Client: The target is a secretion protein from Myxococcus.

Target sequence: MRNHQVLFILLTLQTLIVANAFGQQPYQSAALSLHNQYRAKHGSPLLKSDASLIASAEKCANYYAAKKTIDHSCPYKNGAGENLTGGVGSWSPGDFTAMGVKMWYDEVRYYDFTKPGFSMNTGHFTAVVWKSSTKLGCGVVTKDGYTAMACLYSPPGNMMGQFPANVLRLR

Starting minibinder: MLSLEELVRRYLERFPPSQPVKVVRAEVVDYRKDGKVKKVLMIEIEYEDGRRNIILEELEEREE

In silico complex, binder last:
């Protein structure tokens, strides 16, 4: 390969690496796409990937995978909203992401749109579709057979008094 | 397959929570991909502050 083609390829790879600093491994892109599919069902604006939230979510997923528990104690959230899933199995990051986001959204079946508000049964769903959240970052880490997924949302959802404006009916 | 209660108990023994929890829901669900079916144990736990989390364990049919 000629020197100027090698330099062009390296610059293109650095551009792709910087475009991956939009923060999108394949499973992270899938998490964003799944969130946005569910959000569209509720007329919520699309989330955008955020490199800072992805970095924090990867740190949180690593923290929880090392602890082998998902207790919301991650110190790297910086006030972001957080949805968690953890567990064991022969999980690819993509499969774990697909299962986790689906299980979060499926709490919609317990949400009473005639009495909007926080409920322990629906807190993952309301975070997924929260209208005023604009940015998403997810991380999946496996350590010693334990897989943790953290998704972080900014601005955070599930704010008391704000559910009618932020959790819209199915369209 | 072991009972749902025994599956949950075995998971929590292997991966004890960092704080007290209550199991509020559990079920075995199918995850279907690429023409294959995995059995997945879903456990919903509640912390003392009322927050909940979802735990997923892929189940193996005969290994144990």
């Amino acid at each position: 390969m000629r020197n100027h083609q090698v330099l062009f390829i390296l610059l293109t790879l650095q551009t792709l690496i910087v475009a991956n600093a939009f923060g999108q491994q394949p499973y992270q892109s899938a998490a964003l796409s799944l969130h946005n599919q569910y959000r569209a069902k509720h007329g919520s604006p699309l989330l955008k990937s955020d490199a800072s939230l992805i970095a924090s979510a990867e740190k949180c997923a690593n923290y929880y995978a090392a602890k082998k528990t998902i207790d919301h104690s991650c110190p790297y959230k910086n006030g972001a909203g957080e949805n968690l899933t953890g567990g064991v199995g022969s999980w690819s990051p993509g499969d774990f992401t697909a299962m986790g986001v689906k299980m979060w959204y499926d709490e919609v079946r317990y949400y009473d749109f005639t009495k909007p508000g926080f409920s322990m049964n629906t807190g993952h769903f309301t975070a997924v579709v929260w209208k005023s959240s604009t940015k998403l970052g997810c991380g999946v880490v496996t350590k010693d057979g334990y897989t943790a997924m953290a998704c972080l949302y900014s601005p955070p959802g599930n704010m008391m008094g704000q559910f009618p404006a932020n959790v819209l009916r199915l369209r | 397959m072991l009972s749902l209660e025994e599956l949950v108990r075995r998971y929590l023994e292997r991966f004890p929570p960092s704080q007290p929890v209550k199991v509020v829901r559990a079920e075995v669900v199918d995850y279907r991909k690429d023409g294959k079916v995995k059995k997945v144990l879903m456990i919903e736990i509640e912390y003392e502050d009322g927050r909940r989390n979802i735990i997923l364990e892929e189940l193996e049919e005969r290994e144990e």

Consultant: All structures and binding effects discussed here are predictions from a model, not laboratory measurements.

Client: The first step mutates binder Pro17 to Met and Ile55 to Thr. The loop proline grazes target Thr69; the isoleucine, on strand 3, brushes target Ile70, Gly86 and Gly87. What happens?

Consultant: Computed binding goes down, so the starting design remains the template, the best so far on which each step builds. Thr55 hydrogen-bonds to the target's Gly86 backbone, but binder Phe15 loses target Lys68 and Tyr146, which may outweigh that gain.

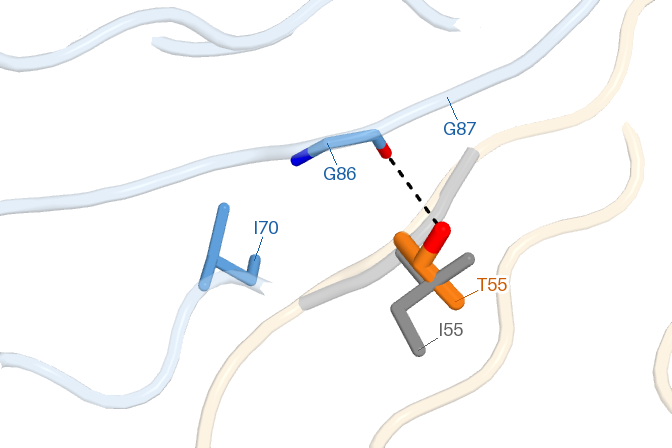
Ile55 to Thr near target Ile70, Gly86 and Gly87, with the old side chain gray, the new orange and the target blue. In every panel, a dashed line is a polar contact in that particular model; the description keeps to bonds found in a majority of the models.

Client: What about Arg51 to His and Leu56 to Tyr, on strand 3? The arginine touches target His72. The leucine rests against target Thr85, Phe96 and Met99, pairing its backbone with Gly86 and Val88.

Consultant: Computed binding drops. His51 keeps its contact, and Tyr56 adds target Trp91, Gly100 and Met103, but binder Val40 loses target Trp91 and binder Ile54 loses a backbone bond. The larger ring probably displaces its neighbors.

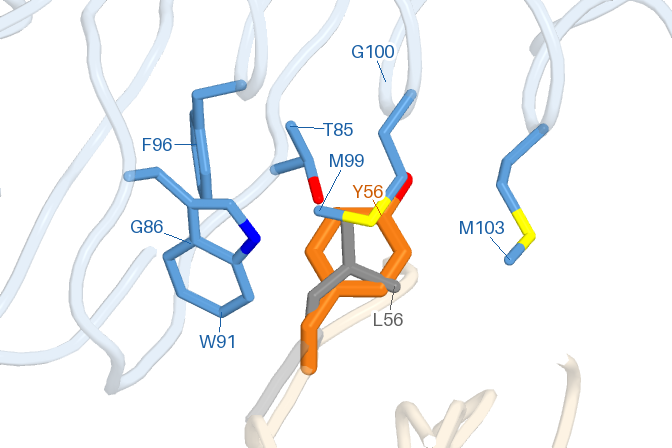
Leu56 to Tyr among target Trp91, Phe96, Met99 and Met103.

Client: And Ile55 to Asn with Glu58 to His? The isoleucine makes only glancing contacts; the glutamate touches target Trp91 and bonds to the backbone at Val88 and Ser90.

Consultant: Computed binding is about level, and the template stays. Asn55 remains peripheral, while His58 keeps those contacts and adds target Gly89, suggesting that position needs no negative charge.

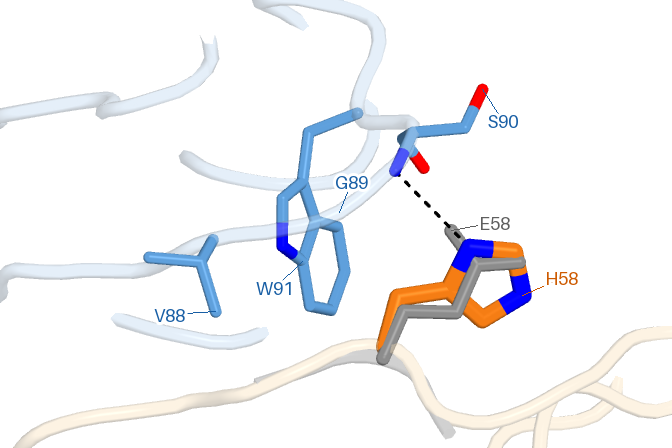
Glu58 to His beside target Val88, Gly89, Ser90 and Trp91.

Client: Next come Arg25 to Ser and Arg51 to Ser. These arginines lean on target Tyr110 and His72, respectively.

Consultant: Computed binding goes down, and no reliable bound arrangement emerges. Serine may be too short to replace that packing, but neither mutation can be singled out.

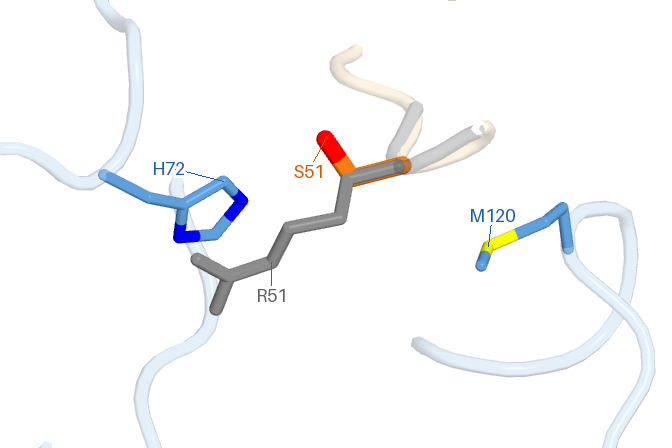
Arg51 to Ser with target His72 and Met120.

Client: How about Ile54 to Leu and Leu56 to Lys? On the target, the first meets Met103 and His124, the second Phe96 and Met99.

Consultant: Computed binding falls sharply, and the binder cannot be placed with confidence. Burying a charge among greasy side chains is the likely cost, though the altered branching at binder position 54 could contribute.

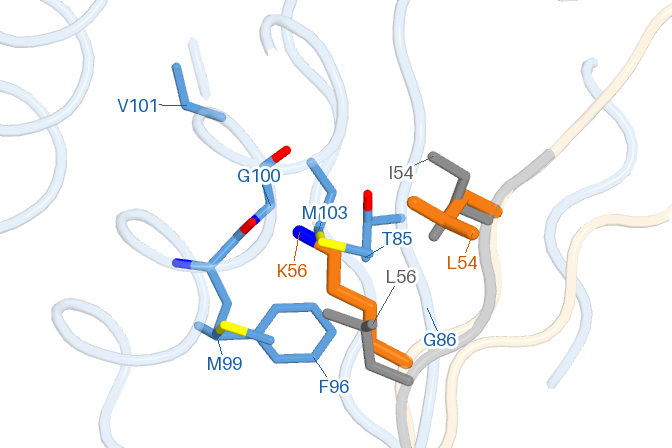
Leu56 to Lys and Ile54 to Leu, overlaid on the template's pose, near target Phe96, Met99 and Met103.

Client: What of Val40 to Trp, on strand 2, and Glu58 to Trp? Both original residues touch target Trp91, and the valine also reaches Met99.

Consultant: This step lowers computed binding. Trp40 gains target Phe96 as binder Leu56 loses it, and Trp58 lacks the bond to target Ser90. Two large rings may crowd this corner.

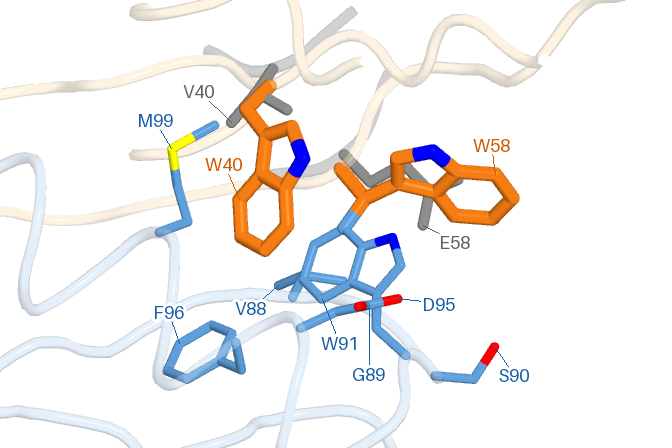
Glu58 to Trp and Val40 to Trp around target Trp91, Phe96 and Met99.

Client: Suppose Val40 to Phe comes with Arg52 to Trp. The valine lies against target Trp91 and Met99; the arginine touches target Met120, its backbone bonding to His124.

Consultant: Down goes computed binding. Phe40 keeps the valine's partners and Trp52 adds packing against target Asn121 and His124, yet binder Leu56 loses target Met99, and binder Tyr31 stops packing against target Asp95. Added bulk may disturb the existing fit.

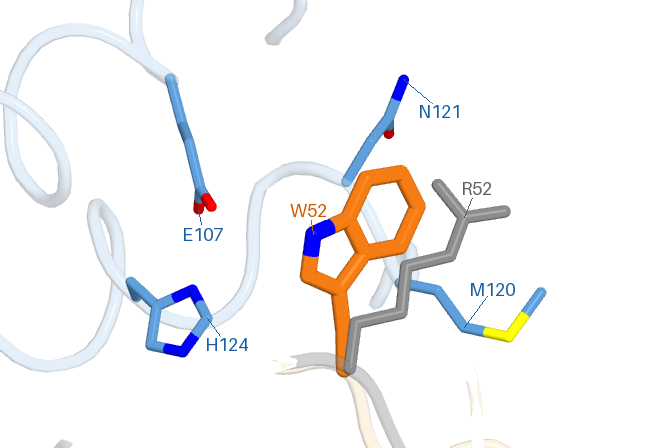
Arg52 to Trp beside target Met120, Asn121 and His124.

Client: And Lys33 to Ile with Ile54 to Ser? The lysine, on strand 1, forms a salt bridge with target Asp95; the isoleucine covers target Met103 and His124.

Consultant: Computed binding declines. Ile33 still touches the aspartate but cannot pair with its charge, Ser54 only skims the surface, and binder Tyr31 loses target Asp95. Lost polar and hydrophobic contacts plausibly both matter.

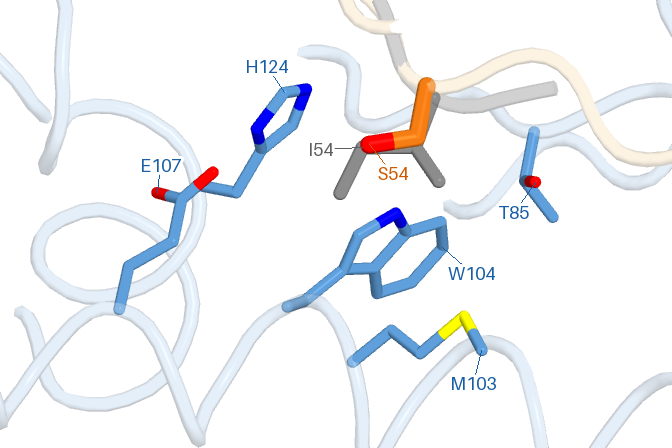
Ile54 to Ser near target Thr85, Met103 and His124.

Client: What follows from Arg52 to Tyr and Glu57 to Thr? The present side chains rest on target Met120 and Val88, respectively.

Consultant: Computed binding hardly moves, so neither is kept. Tyr52 settles against target Gly123 and His124. Thr57 bonds to the target's Val88 backbone while binder Leu56 loses its own bond there, so gains and losses may cancel.

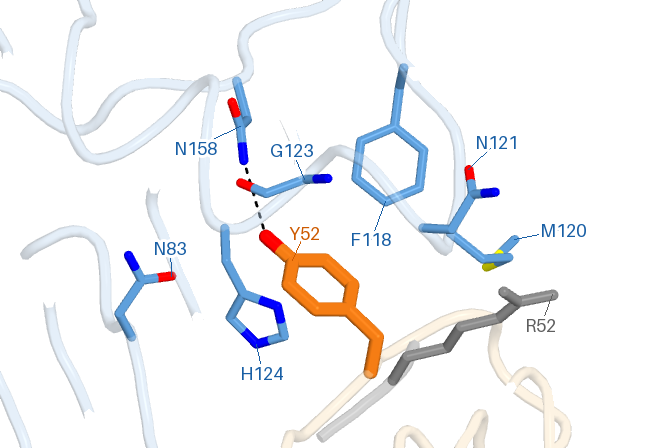
Arg52 to Tyr among target Met120, Gly123 and His124.

Client: Then Lys33 to Glu and Glu57 to Gln, where the lysine pairs with target Asp95 and the glutamate touches target Val88?

Consultant: Computed binding goes down. Gln57 retains its contact, but Glu33 puts a negative charge beside the aspartate, making repulsion a likely cause. Binder Leu56 also loses its packing against target Phe96 and its bond to Val88.

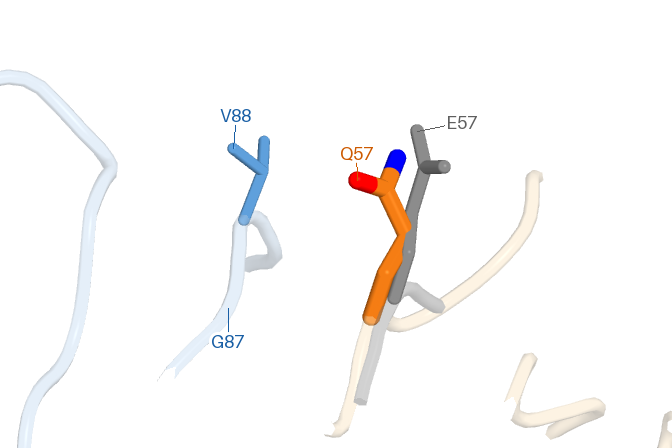
Glu57 to Gln next to target Gly87 and Val88.

Client: How do the loop mutations Phe15 to Tyr and Ser18 to Asn fare? The ring sits against target Lys68, Val88 and Tyr146, and the serine hydrogen-bonds to target Asp71.

Consultant: Computed binding is essentially unchanged, and the template stands. Tyr15 preserves the ring's contacts. Asn18 gives up the hydrogen bond, which hints that it is dispensable.

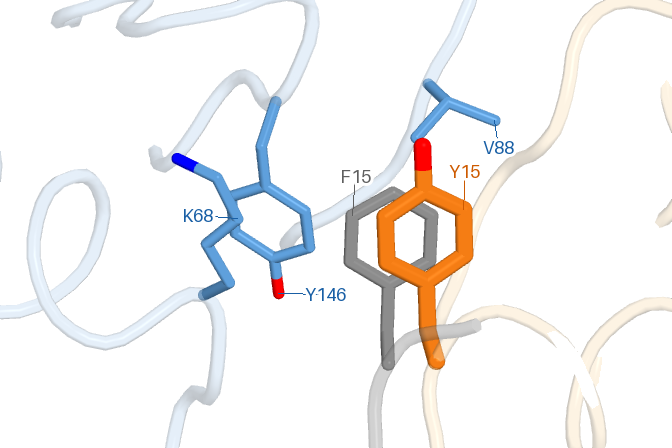
Phe15 to Tyr against target Lys68, Val88 and Tyr146.

Client: What about Arg14 to Tyr and Tyr31 to Lys? The helix arginine grazes target Val88. The tyrosine, on strand 1, lies over target Asp95 and Met99, hydrogen-bonding to the aspartate.

Consultant: Computed binding goes far down, leaving no trustworthy pose to inspect. Losing the ring at binder position 31 seems the likelier cause, since the arginine makes so little contact.

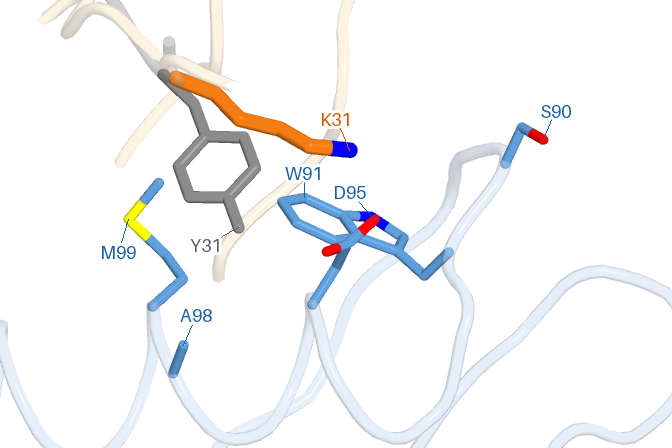
Tyr31 to Lys with target Asp95, Ala98 and Met99.

Client: Next are Glu46 to Gln, on strand 2, and Glu57 to Val. The first glutamate brushes target Met120; the second rests on target Val88.

Consultant: Computed binding goes up sharply, and this becomes the template. The contacts don't explain it: Gln46 has no stable partner, and Val57 merely grazes target Val88. Shedding negative charge or adding strand-favoring valine might help, but neither mutation is tested alone.

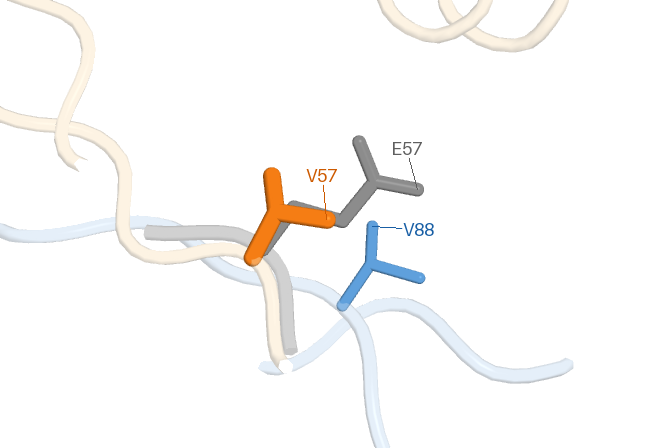
Glu57 to Val beside target Val88.

Client: On that template, what do Val29 to Tyr and Tyr31 to Thr do? Both original residues contact target Met99 from strand 1, and the tyrosine also bonds to Asp95.

Consultant: They bring computed binding down. Tyr29 reaches target Met103, but Thr31 scarcely meets Met99 and loses the aspartate. The new ring apparently cannot make up for the one removed.

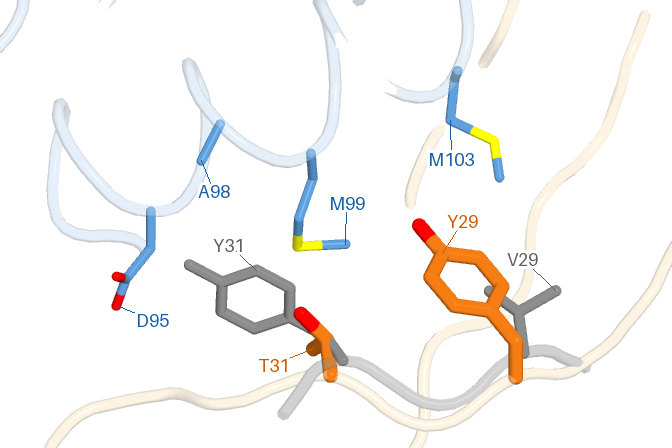
Tyr31 to Thr and Val29 to Tyr near target Asp95, Met99 and Met103.

Client: And Ile54 to Ser, Ile55 to Phe and Leu56 to Gln together? The outer residues cover the target patch that includes Phe96, Met99 and Met103, while the middle one skims Ile70.

Consultant: Computed binding drops steeply. Backbone pairing survives, Phe55 packs against target Ile70, and Gln56 bonds to the target's Phe96 backbone. Still, Ser54 and Gln56 put polar groups on a hydrophobic surface, probably giving up water for too little return.

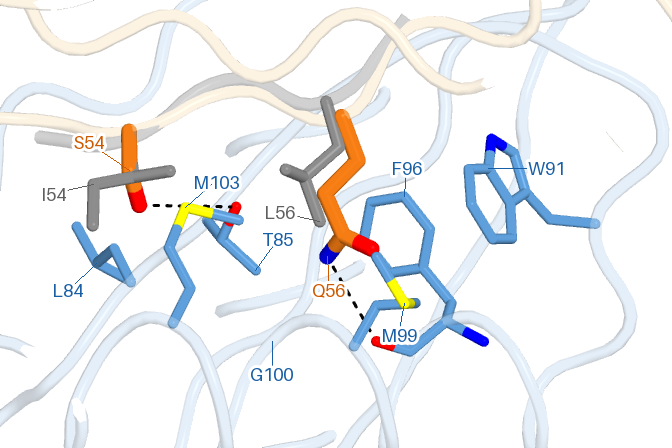
Leu56 to Gln and Ile54 to Ser facing target Phe96, Met99 and Met103.

Client: What if Phe15 to Tyr is paired with Asn53 to Asp? The ring touches target Lys68, Val88 and Tyr146; the asparagine, on strand 3, bonds to target His72 and the Ile70 backbone.

Consultant: Computed binding goes up, and both join the template. Tyr15 keeps the same partners. Asp53 bonds to target His72 and His124, though binder Ile54 loses target Gly86 and His124. A carboxylate suits histidines that donate hydrogen bonds, and the earlier step with Tyr15 is neutral, so aspartate is the likelier contributor, although not isolated.

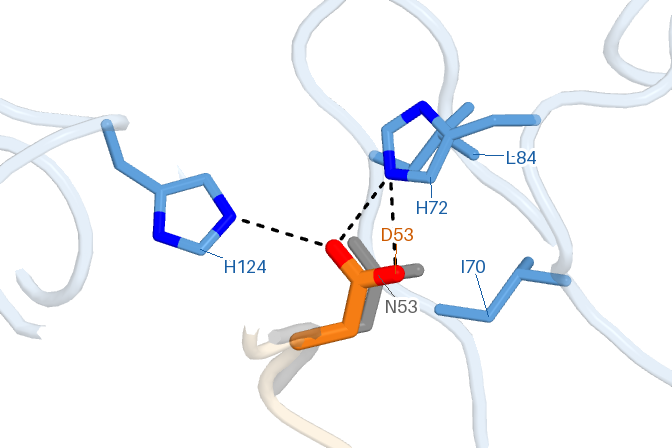
Asn53 to Asp among target Ile70, His72 and His124.

Client: Then Tyr15 to Asn and Leu56 to Arg? On the target, the tyrosine covers Lys68, Val88 and Tyr146, and the leucine Phe96 and Met99.

Consultant: Computed binding goes down a long way. Asn15 makes only faint contact. Arg56 finds hydrogen bonds to target Thr85 and the Phe96 backbone, but these probably cannot repay burying a charge and removing the ring.

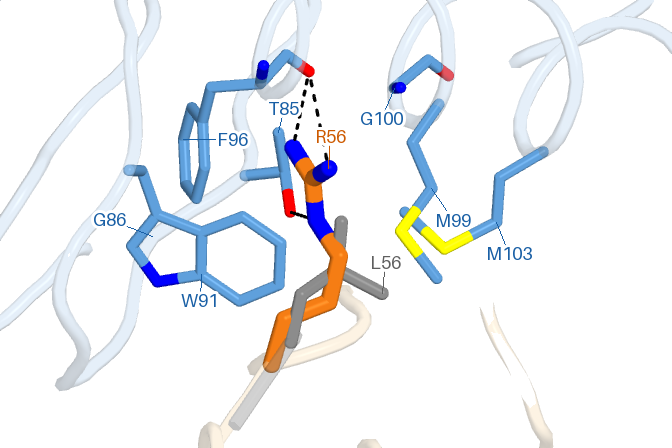
Leu56 to Arg near target Thr85, Phe96, Met99 and Met103.

Client: How about Tyr31 to Trp, Lys33 to Arg and Glu58 to Gln? The first two engage target Asp95, the tyrosine also touching Met99; the glutamate runs along target Val88, Gly89 and Ser90.

Consultant: Computed binding rises, and all three are kept. Trp31 still bonds to target Asp95 and spreads across Ala98, Met99 and Lys102. Arg33 touches target Asp95 and Ala98, binder Lys38 takes over the salt bridge, and Gln58 preserves the glutamate's contacts. Broader coverage of the target helix may explain the gain, though the credit cannot be divided.

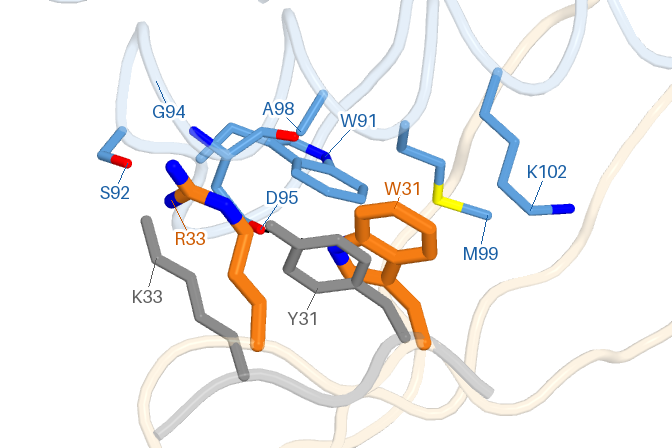
Tyr31 to Trp and Lys33 to Arg beside target Asp95, Ala98, Met99 and Lys102.

Client: Which design is best overall?

Consultant: That one, with a confidently modelled interface and computed binding far above the start. It carries Phe15 to Tyr, Tyr31 to Trp, Lys33 to Arg, Glu46 to Gln, Asn53 to Asp, Glu57 to Val and Glu58 to Gln.

Final sequence: MLSLEELVRRYLERYPPSQPVKVVRAEVVDWRRDGKVKKVLMIEIQYEDGRRDIILVQLEEREE

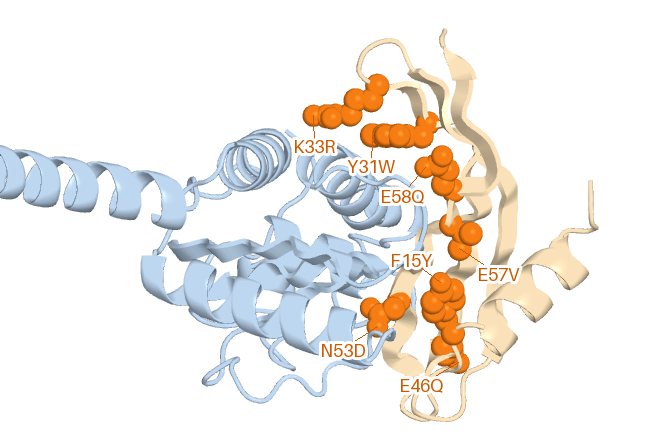
The whole final complex, target pale blue and binder pale orange, with mutated side chains as orange spheres.

Client: So what does this target want from a binder?

Consultant: The predictions favor a strand that pairs with the target backbone at Gly86 and Val88, with binder Ile54 and Leu56 supplying medium-sized hydrophobic side chains to target Phe96, Met99 and Met103. They favor aromatic rings at binder positions 15 and 31, aspartate at 53 between target His72 and His124, and positive residues at binder positions 33 and 38 near target Asp95. Binder Gln46 and Val57 are preferred as a pair over glutamates, for uncertain reasons.

They disfavor polar or charged side chains at binder positions 54 and 56, negative charge at 33, loss of either ring, and bulky aromatics at 40 or 56, even when these add contacts. Because the mutations come in groups, each single-position preference remains an inference.